Q: What stands out at this site?

A: A leucine on a target helix, ringed by aromatic and aliphatic side chains of the starting nanobody. The target is a bacterial glutamyl-tRNA amidotransferase, possibly just one domain of it. Every structure and outcome here is a computed prediction, not a measurement.

Q: These are the sequences, numbered sequentially along each chain rather than by an antibody scheme.

Target: MKAAMKGGDRPTVSALRLLLSAVHYEEIKQRGELSADEILRTIATLCKQRQEAIEYFSKGGRADLLRQEEAELAALRRFLPEALGEEEVRALIRGSIEEVGAKGLQDLGSVMKRLMPKVAGRSEGKRVSELVKEMLRGA

Starting nanobody: QLQLVESGGGLVQAGGSLRLSCTASGSAAFMGWFRQGPGKEREFVASIFLSAGIMYYVDSVKGRFTISRDNAKNTLYLQMNSLKSEDTAVYYCAAIRYRGSDVEMHWGKGTRVTVSS

A model of the two together, with the target as the first chain:
Amino acid sequence: MKAAMKGGDRPTVSALRLLLSAVHYEEIKQRGELSADEILRTIATLCKQRQEAIEYFSKGGRADLLRQEEAELAALRRFLPEALGEEEVRALIRGSIEEVGAKGLQDLGSVMKRLMPKVAGRSEGKRVSELVKEMLRGA
Amino acid sequence: QLQLVESGGGLVQAGGSLRLSCTASGSAAFMGWFRQGPGKEREFVASIFLSAGIMYYVDSVKGRFTISRDNAKNTLYLQMNSLKSEDTAVYYCAAIRYRGSDVEMHWGKGTRVTVSS
Repeated sequence: MKAAMKGGDRPTVSALRLLLSAVHYEEIKQRGELSADEILRTIATLCKQRQEAIEYFSKGGRADLLRQEEAELAALRRFLPEALGEEEVRALIRGSIEEVGAKGLQDLGSVMKRLMPKVAGRSEGKRVSELVKEMLRGA
Repeated sequence: QLQLVESGGGLVQAGGSLRLSCTASGSAAFMGWFRQGPGKEREFVASIFLSAGIMYYVDSVKGRFTISRDNAKNTLYLQMNSLKSEDTAVYYCAAIRYRGSDVEMHWGKGTRVTVSS
């Protein structure tokens, strides 16, 4: 029986339930299994939602709910790879620029479309977009 | 009803190796290993998202443990190398299966690993 499961690593179990439910929902919507990159993006989205809740409860003085959200966020982050360093991101951007034959800022959309699956969950999308703009201007 | 059967536990000297197996009676979306040491809470060890093949490890076992699977046999493996006394625990196989819009977590009965100094 599962009585021994009470209390053991509850934040990780809770995070896994949340994550797999989110993945399942998306798989139903698209009628197919999520790719590795789509799963990583789902994890990143769940982390962002927990971060927003932490900010909300911190302002509201709800320490009990804050602690719960912090534990769940920490557990979810185990399932993200370590963040990419700037040099790694720049290398991926260069590769994507070459793949699409990008010449300037008019190609930003095409570059981002090729690049984003490669950086999902490992770098912040707004920061990546700014870096791509820099690199396309310097070309 | 998903059933999980672990095997491969035993007594091993520090520095040695063991390979744990977990055979599932059906498919799952996620499988992994948790462990519970003497007087400790159960902790996550390693896992795999079966459809995407993404693997995760707790920091204390990275480089020493390797998770793998045999899809044809519905079997998950945990290769444990360079074992330390702190790895002594009951190791539980876990699986997550979809049920409607929700998920169900299933646990095995566990297999005992004892690492002697």

Each step mutates the parent, the best nanobody so far. Binder I96 touches that leucine, target L20, and nearby L16. What does I96V do?

A: It ranks lower. Valine keeps target L20 but loses L16, probably because it is a carbon shorter.

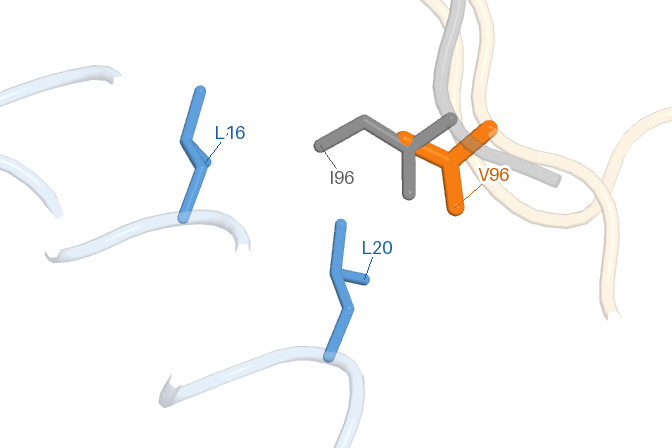
Binder I96V beside target L16 and L20, with the old side chain gray, the new one orange and target residues blue. Each close-up shows one of several predicted models, with close polar atoms joined by dashes; the text goes by what most predictions agree on, which may be fewer bonds.

Q: Binder F49 lies against target L19, L20 and I39, and binder Y98 against target L20 and H24. What about F49L with Y98L?

A: Predicted binding is far weaker. No reliable pose emerges, so there are no contacts to interpret, and this pair alone cannot show which ring matters.

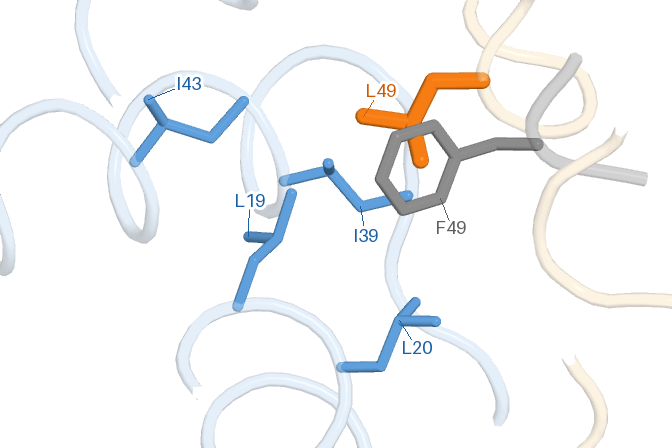
Binder F49L with target L19, L20, I39 and I43.

Q: And Y98L alone, replacing only the ring on target L20 and H24?

A: That also comes out far behind, again without a dependable pose. Losing the tyrosine is enough, which leaves the effect of F49L unknown.

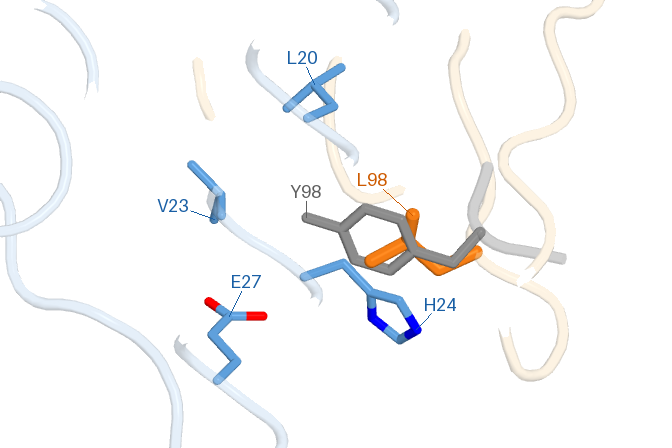
Binder Y98L with target L20, V23, H24 and E27.

Q: Binder M105 rests on target V13. How does M105V fare?

A: It ranks far lower, and the nanobody cannot be placed with confidence. Valine's branching next to the backbone may fit poorly here, though there are no contacts to confirm that.

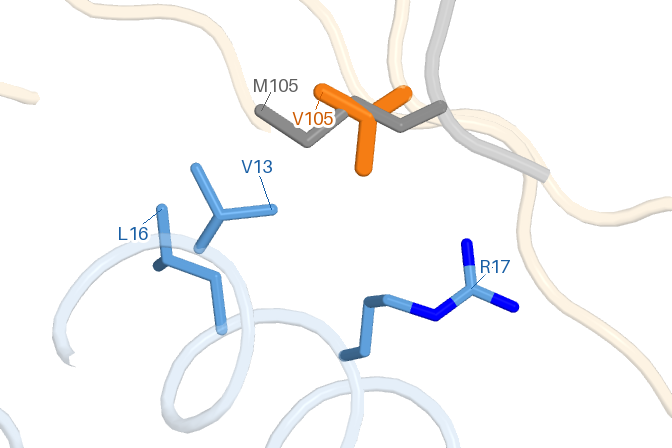
Binder M105V with target V13, L16 and R17.

Q: Binder I54 meets target A36 and I39. What happens with I54L?

A: It comes out ahead in the prediction and becomes the parent. Leucine touches the same residues, while binder F44 gains target R78. Moving the branch outward may let the surfaces settle together better.

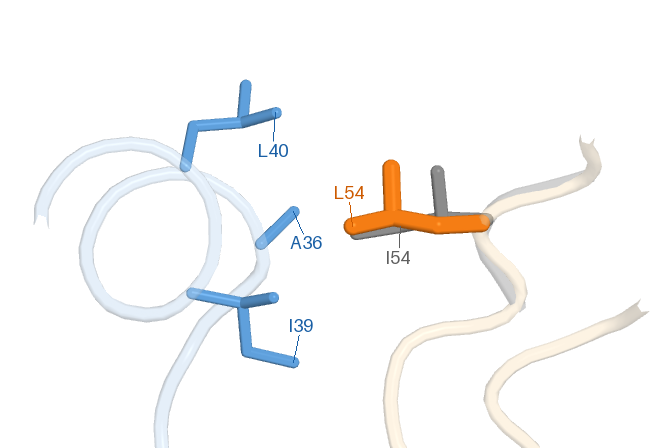
Binder I54L with target A36, I39 and L40.

Q: Binder S51 touches target E33. Binder Y56 leans on target F79 and hydrogen-bonds to its backbone. What do S51R and Y56F do together?

A: The design is predicted to bind more tightly, and both mutations are carried forward. R51 adds a salt bridge to target E33, while F56 gives up the hydrogen bond and contacts target L40 as well as F79. Binder F34 gains target L16, and binder A52 slips from target A36. Charge pairing and nonpolar packing could both help, but this step cannot separate them.

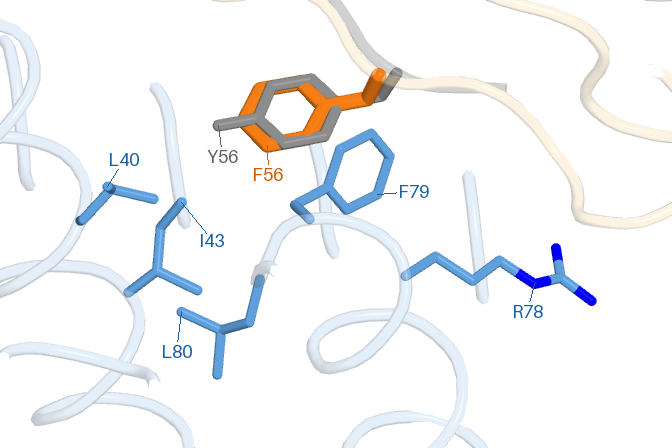
Binder Y56F with target L40, I43, R78, F79 and L80.

Q: Binder F30 covers target L16 and L20. What is the result of F30L?

A: Predicted binding is weaker. L30 reaches only target L20, although binder R42 picks up target A4. The smaller side chain probably covers the leucine pair less well.

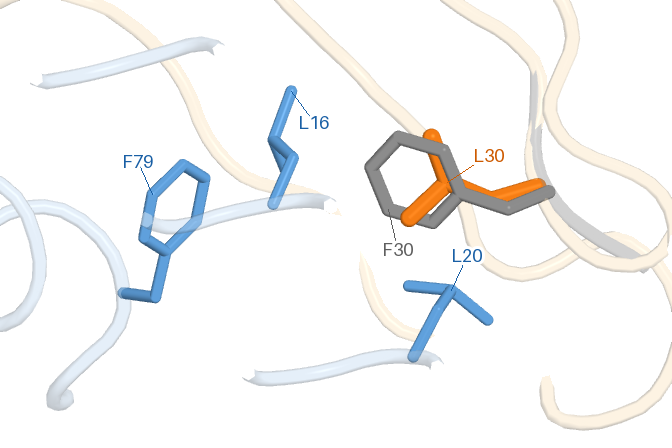
Binder F30L with target L16, L20 and F79.

Q: In this parent, binder Y98 still sits on target L20 and H24. How does Y98L do here?

A: It falls far behind. This time there is a pose, with leucine touching both residues. Binder R51 gains a salt bridge to target E27 and binder A52 regains target A36, but binder F34 and V103 lose target L16 and L20, respectively. The setback in two parents suggests that a broad, flat ring suits this spot beside the histidine.

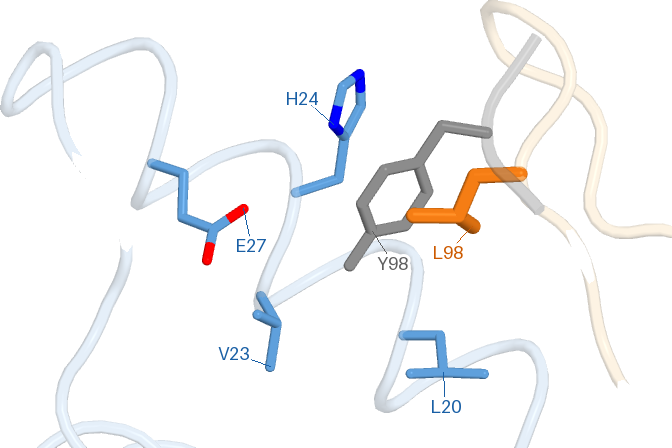
Binder Y98L with target L20, V23, H24 and E27.

Q: Binder A52 only grazes target L34, A36 and I39. What if A52V accompanies F30L, at the ring over target L16 and L20?

A: The pair ranks lower. V52 contacts target A36 and I39, and L30 keeps both leucines. Binder R42 gains target M5, and binder R51 bonds to target E27 and the L34 backbone. These contacts do not explain the decline, though F30L was also unfavorable alone.

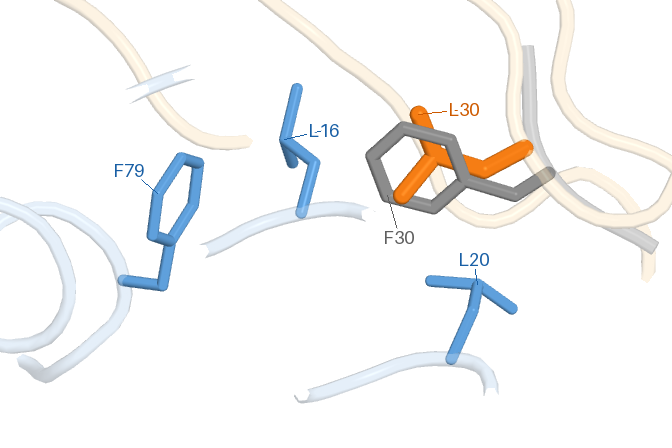
Binder F30L with target L16, L20 and F79.

Q: Binder F56 touches target L40 and F79. What does the reversal F56Y show?

A: It is predicted to bind more weakly. Tyrosine keeps target F79 but loses L40. This isolates a preference for phenylalanine, plausibly because a hydroxyl is awkward in such a nonpolar patch.

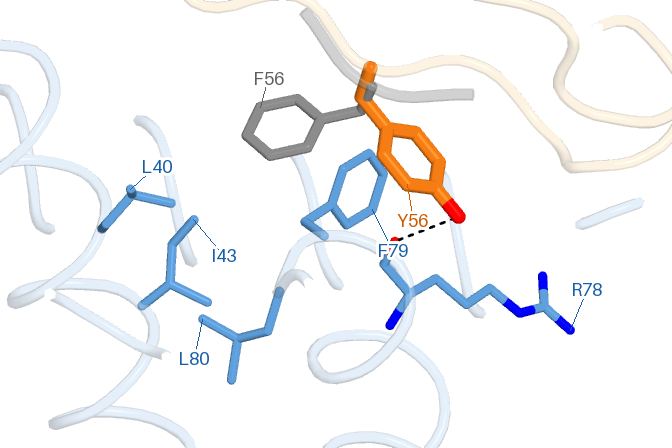
Binder F56Y with target L40, I43, R78, F79 and L80.

Q: Binder A52 skims target L34, A36 and I39, the binder's G100 backbone hydrogen-bonds to target H24, and binder V103 lies on target R17 and L20. What about A52I, G100Q and V103Q?

A: Together they rank far lower. I52 contacts target A36 and I39, Q100 has no stable partner, and Q103 touches target L20 and S21, with a backbone hydrogen bond to R17. Despite gains at binder R51 and W107, binder F34, L54 and Y98 lose target L16, I39 and L20, respectively. The added bulk may disturb the central packing, but no single mutation can be blamed.

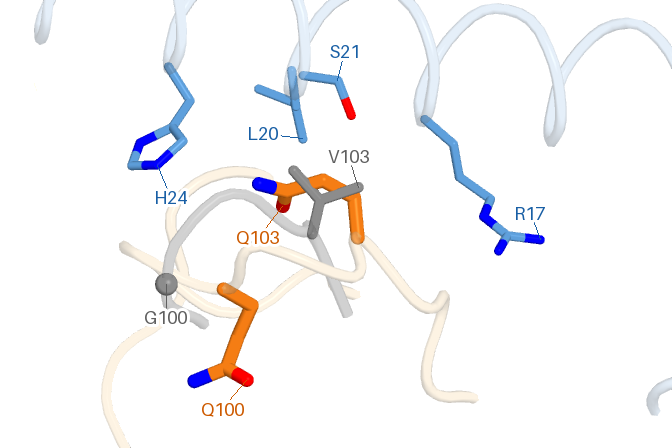
Binder V103Q and G100Q with target R17, L20, S21 and H24.

Q: Binder I96 spans target L16 and L20. How does I96T compare?

A: It comes out behind in the prediction. Like valine, threonine holds only target L20. Among other shifts, binder F34 loses target T12, and binder V103 trades target R17 for S21. Short reach is again a likely cause, perhaps compounded by polarity.

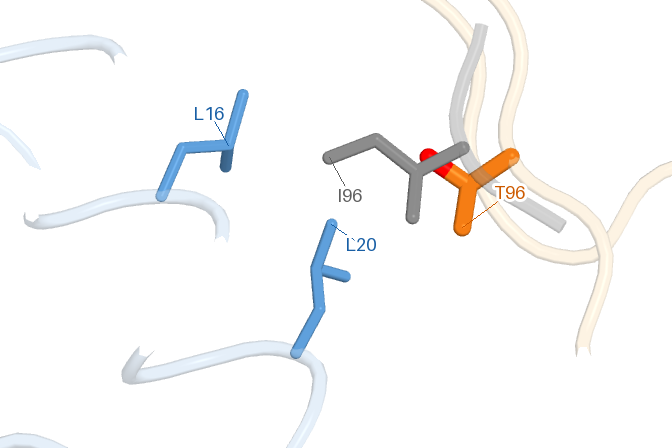
Binder I96T with target L16 and L20.

Q: Binder G100 hydrogen-bonds through its backbone to target H24. What does G100R change?

A: The ranking is about level, and the parent stays. Arginine makes the same backbone bond, which presumably needs no particular side chain.

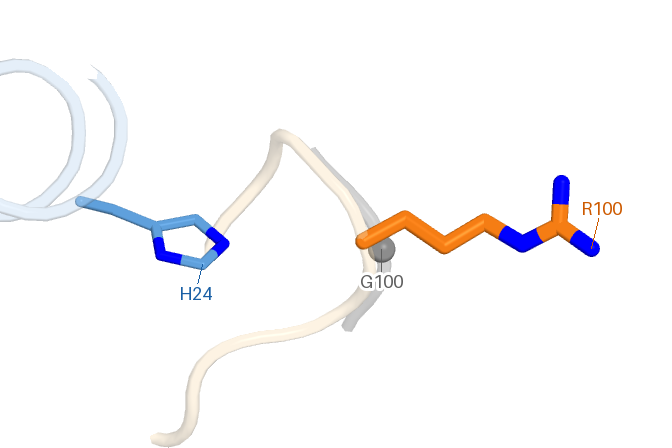
Binder G100R with target H24.

Q: Binder F30 contacts target L16 and L20, binder F56 target L40 and F79, and binder Y98 target L20 and H24. What follows from F30Y, F56T and Y98N?

A: Much weaker predicted binding, with no trustworthy pose. All three become more polar and two lose their rings, which probably undermines hydrophobic packing. Their separate effects are unresolved.

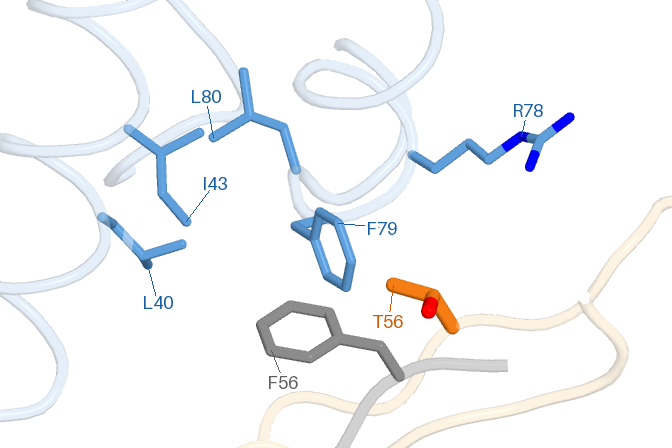
Binder F56T with target L40, I43, R78, F79 and L80.

Q: With binder F56 on target L40 and F79, and binder S101 just brushing target H24, how do F56W and S101D fare?

A: They come out far behind. W56 touches target F79 and hydrogen-bonds to its backbone but loses L40, and D101 finds no lasting contact. Binder R51 gains a salt bridge to target E27, while binder F49 loses target L19. Tryptophan echoes tyrosine's pattern and may fit poorly, but the new charge could also contribute.

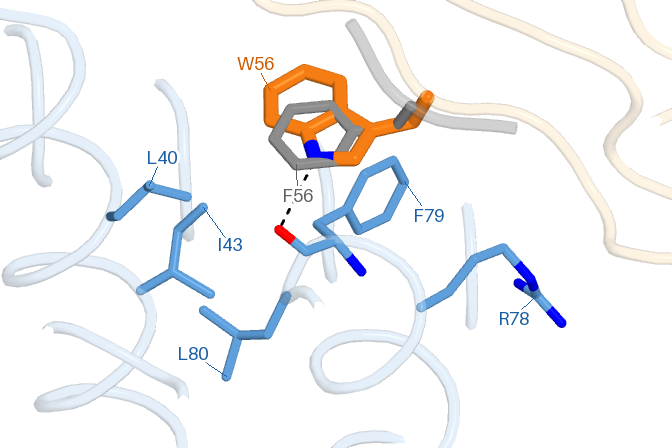
Binder F56W with target L40, I43, R78, F79 and L80.

Q: What about F56V with I96S, replacing the side chains on target L40 and F79 and on target L16 and L20?

A: That design ranks lower. V56 keeps only target F79, and S96 hardly reaches target L20. Binder M105 gains target L16 and R17, but binder F44 loses target T12 and its backbone bond to D9. Both replacements may be too small to fill their spaces.

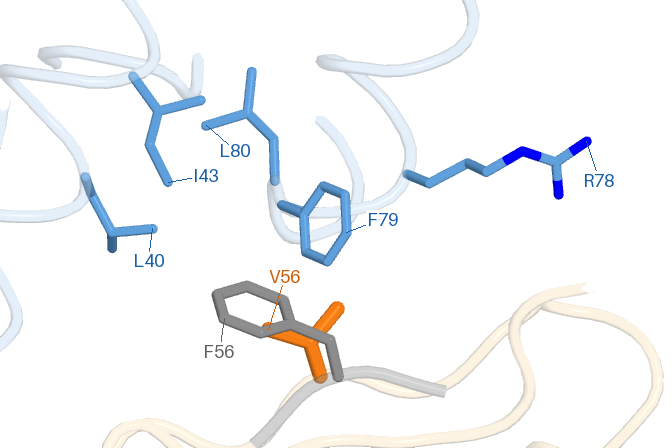
Binder F56V with target L40, I43, R78, F79 and L80.

Q: Binder A29 grazes target L20, binder I96 meets target L16 and L20, and binder M105 touches target V13. What do A29V, I96F and M105L give?

A: Predicted binding is stronger, making this the parent. F96 contacts both leucines, V29 has no consistent partner, and L105 only skims target M1, V13 and R17. Binder Y98 gains a hydrogen bond to the target's L20 backbone, and binder V103 shifts its packing from target R17 to S21. Binder F34 and W107 lose target L16 and V13, respectively. Fuller coverage by F96 would fit the setbacks with smaller residues there, but none of these mutations is isolated.

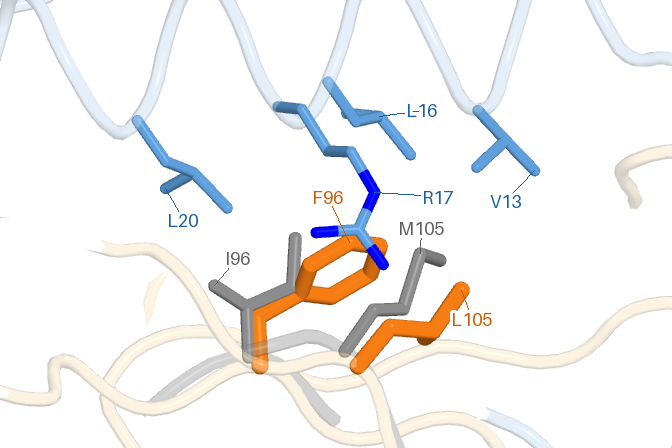
Binder I96F and M105L with target V13, L16, R17 and L20.

Q: Binder L54 now touches target A36, I39 and L40, while binder S101 brushes target S21. What about L54V with S101A?

A: Predicted binding is essentially unchanged, so the parent is kept. V54 holds only target A36, and A101 still brushes target S21. Binder F56 gains target I43, which may offset the lost packing.

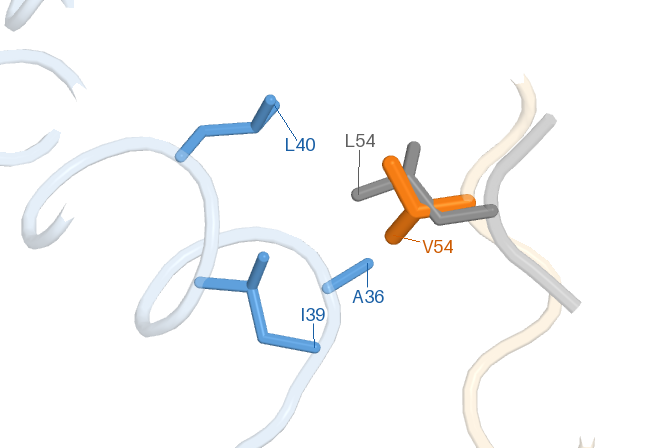
Binder L54V with target A36, I39 and L40.

Q: Which design is best overall?

A: The one carrying A29V, S51R, I54L, Y56F, I96F and M105L. It ranks far higher than the start, and its predicted interface is moderately confident.

Final nanobody: QLQLVESGGGLVQAGGSLRLSCTASGSAVFMGWFRQGPGKEREFVASIFLRAGLMFYVDSVKGRFTISRDNAKNTLYLQMNSLKSEDTAVYYCAAFRYRGSDVELHWGKGTRVTVSS

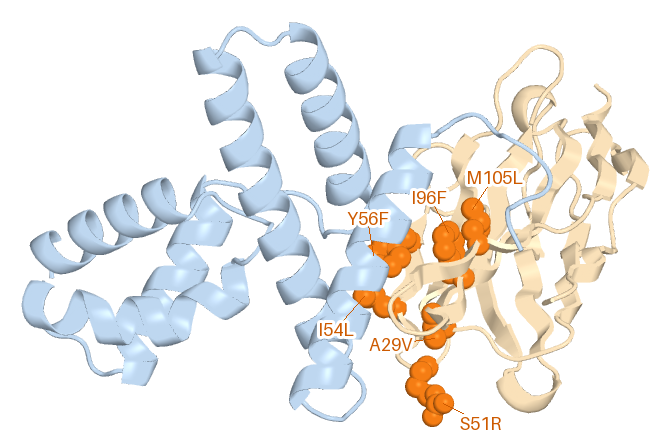
The whole final complex, with the target pale blue, the binder pale orange and side chains that differ from the start as orange spheres.

Q: What does this target want from a binder?

A: The predictions favor broad nonpolar coverage of target L16 and L20 by binder F30 and F96, with binder Y98 against target L20 and H24. Around target A36, I39, L40 and F79, they favor phenylalanine at binder 56 and leucine over isoleucine at binder 54. Binder R51 supplies a complementary charge for target E33, though its own contribution is uncertain.

Binder F34, F44 and F49 provide further aromatic packing, and binder R42, F44, G100 and V103 make backbone hydrogen bonds. Of these, only position 100 is varied alone, and it tolerates arginine.

The predictions disfavor leucine at binder 30 or 98, small or polar residues at 96, tyrosine at 56 and valine at 105. Extra contacts at the rim do not appear to make up for poorer packing at the center.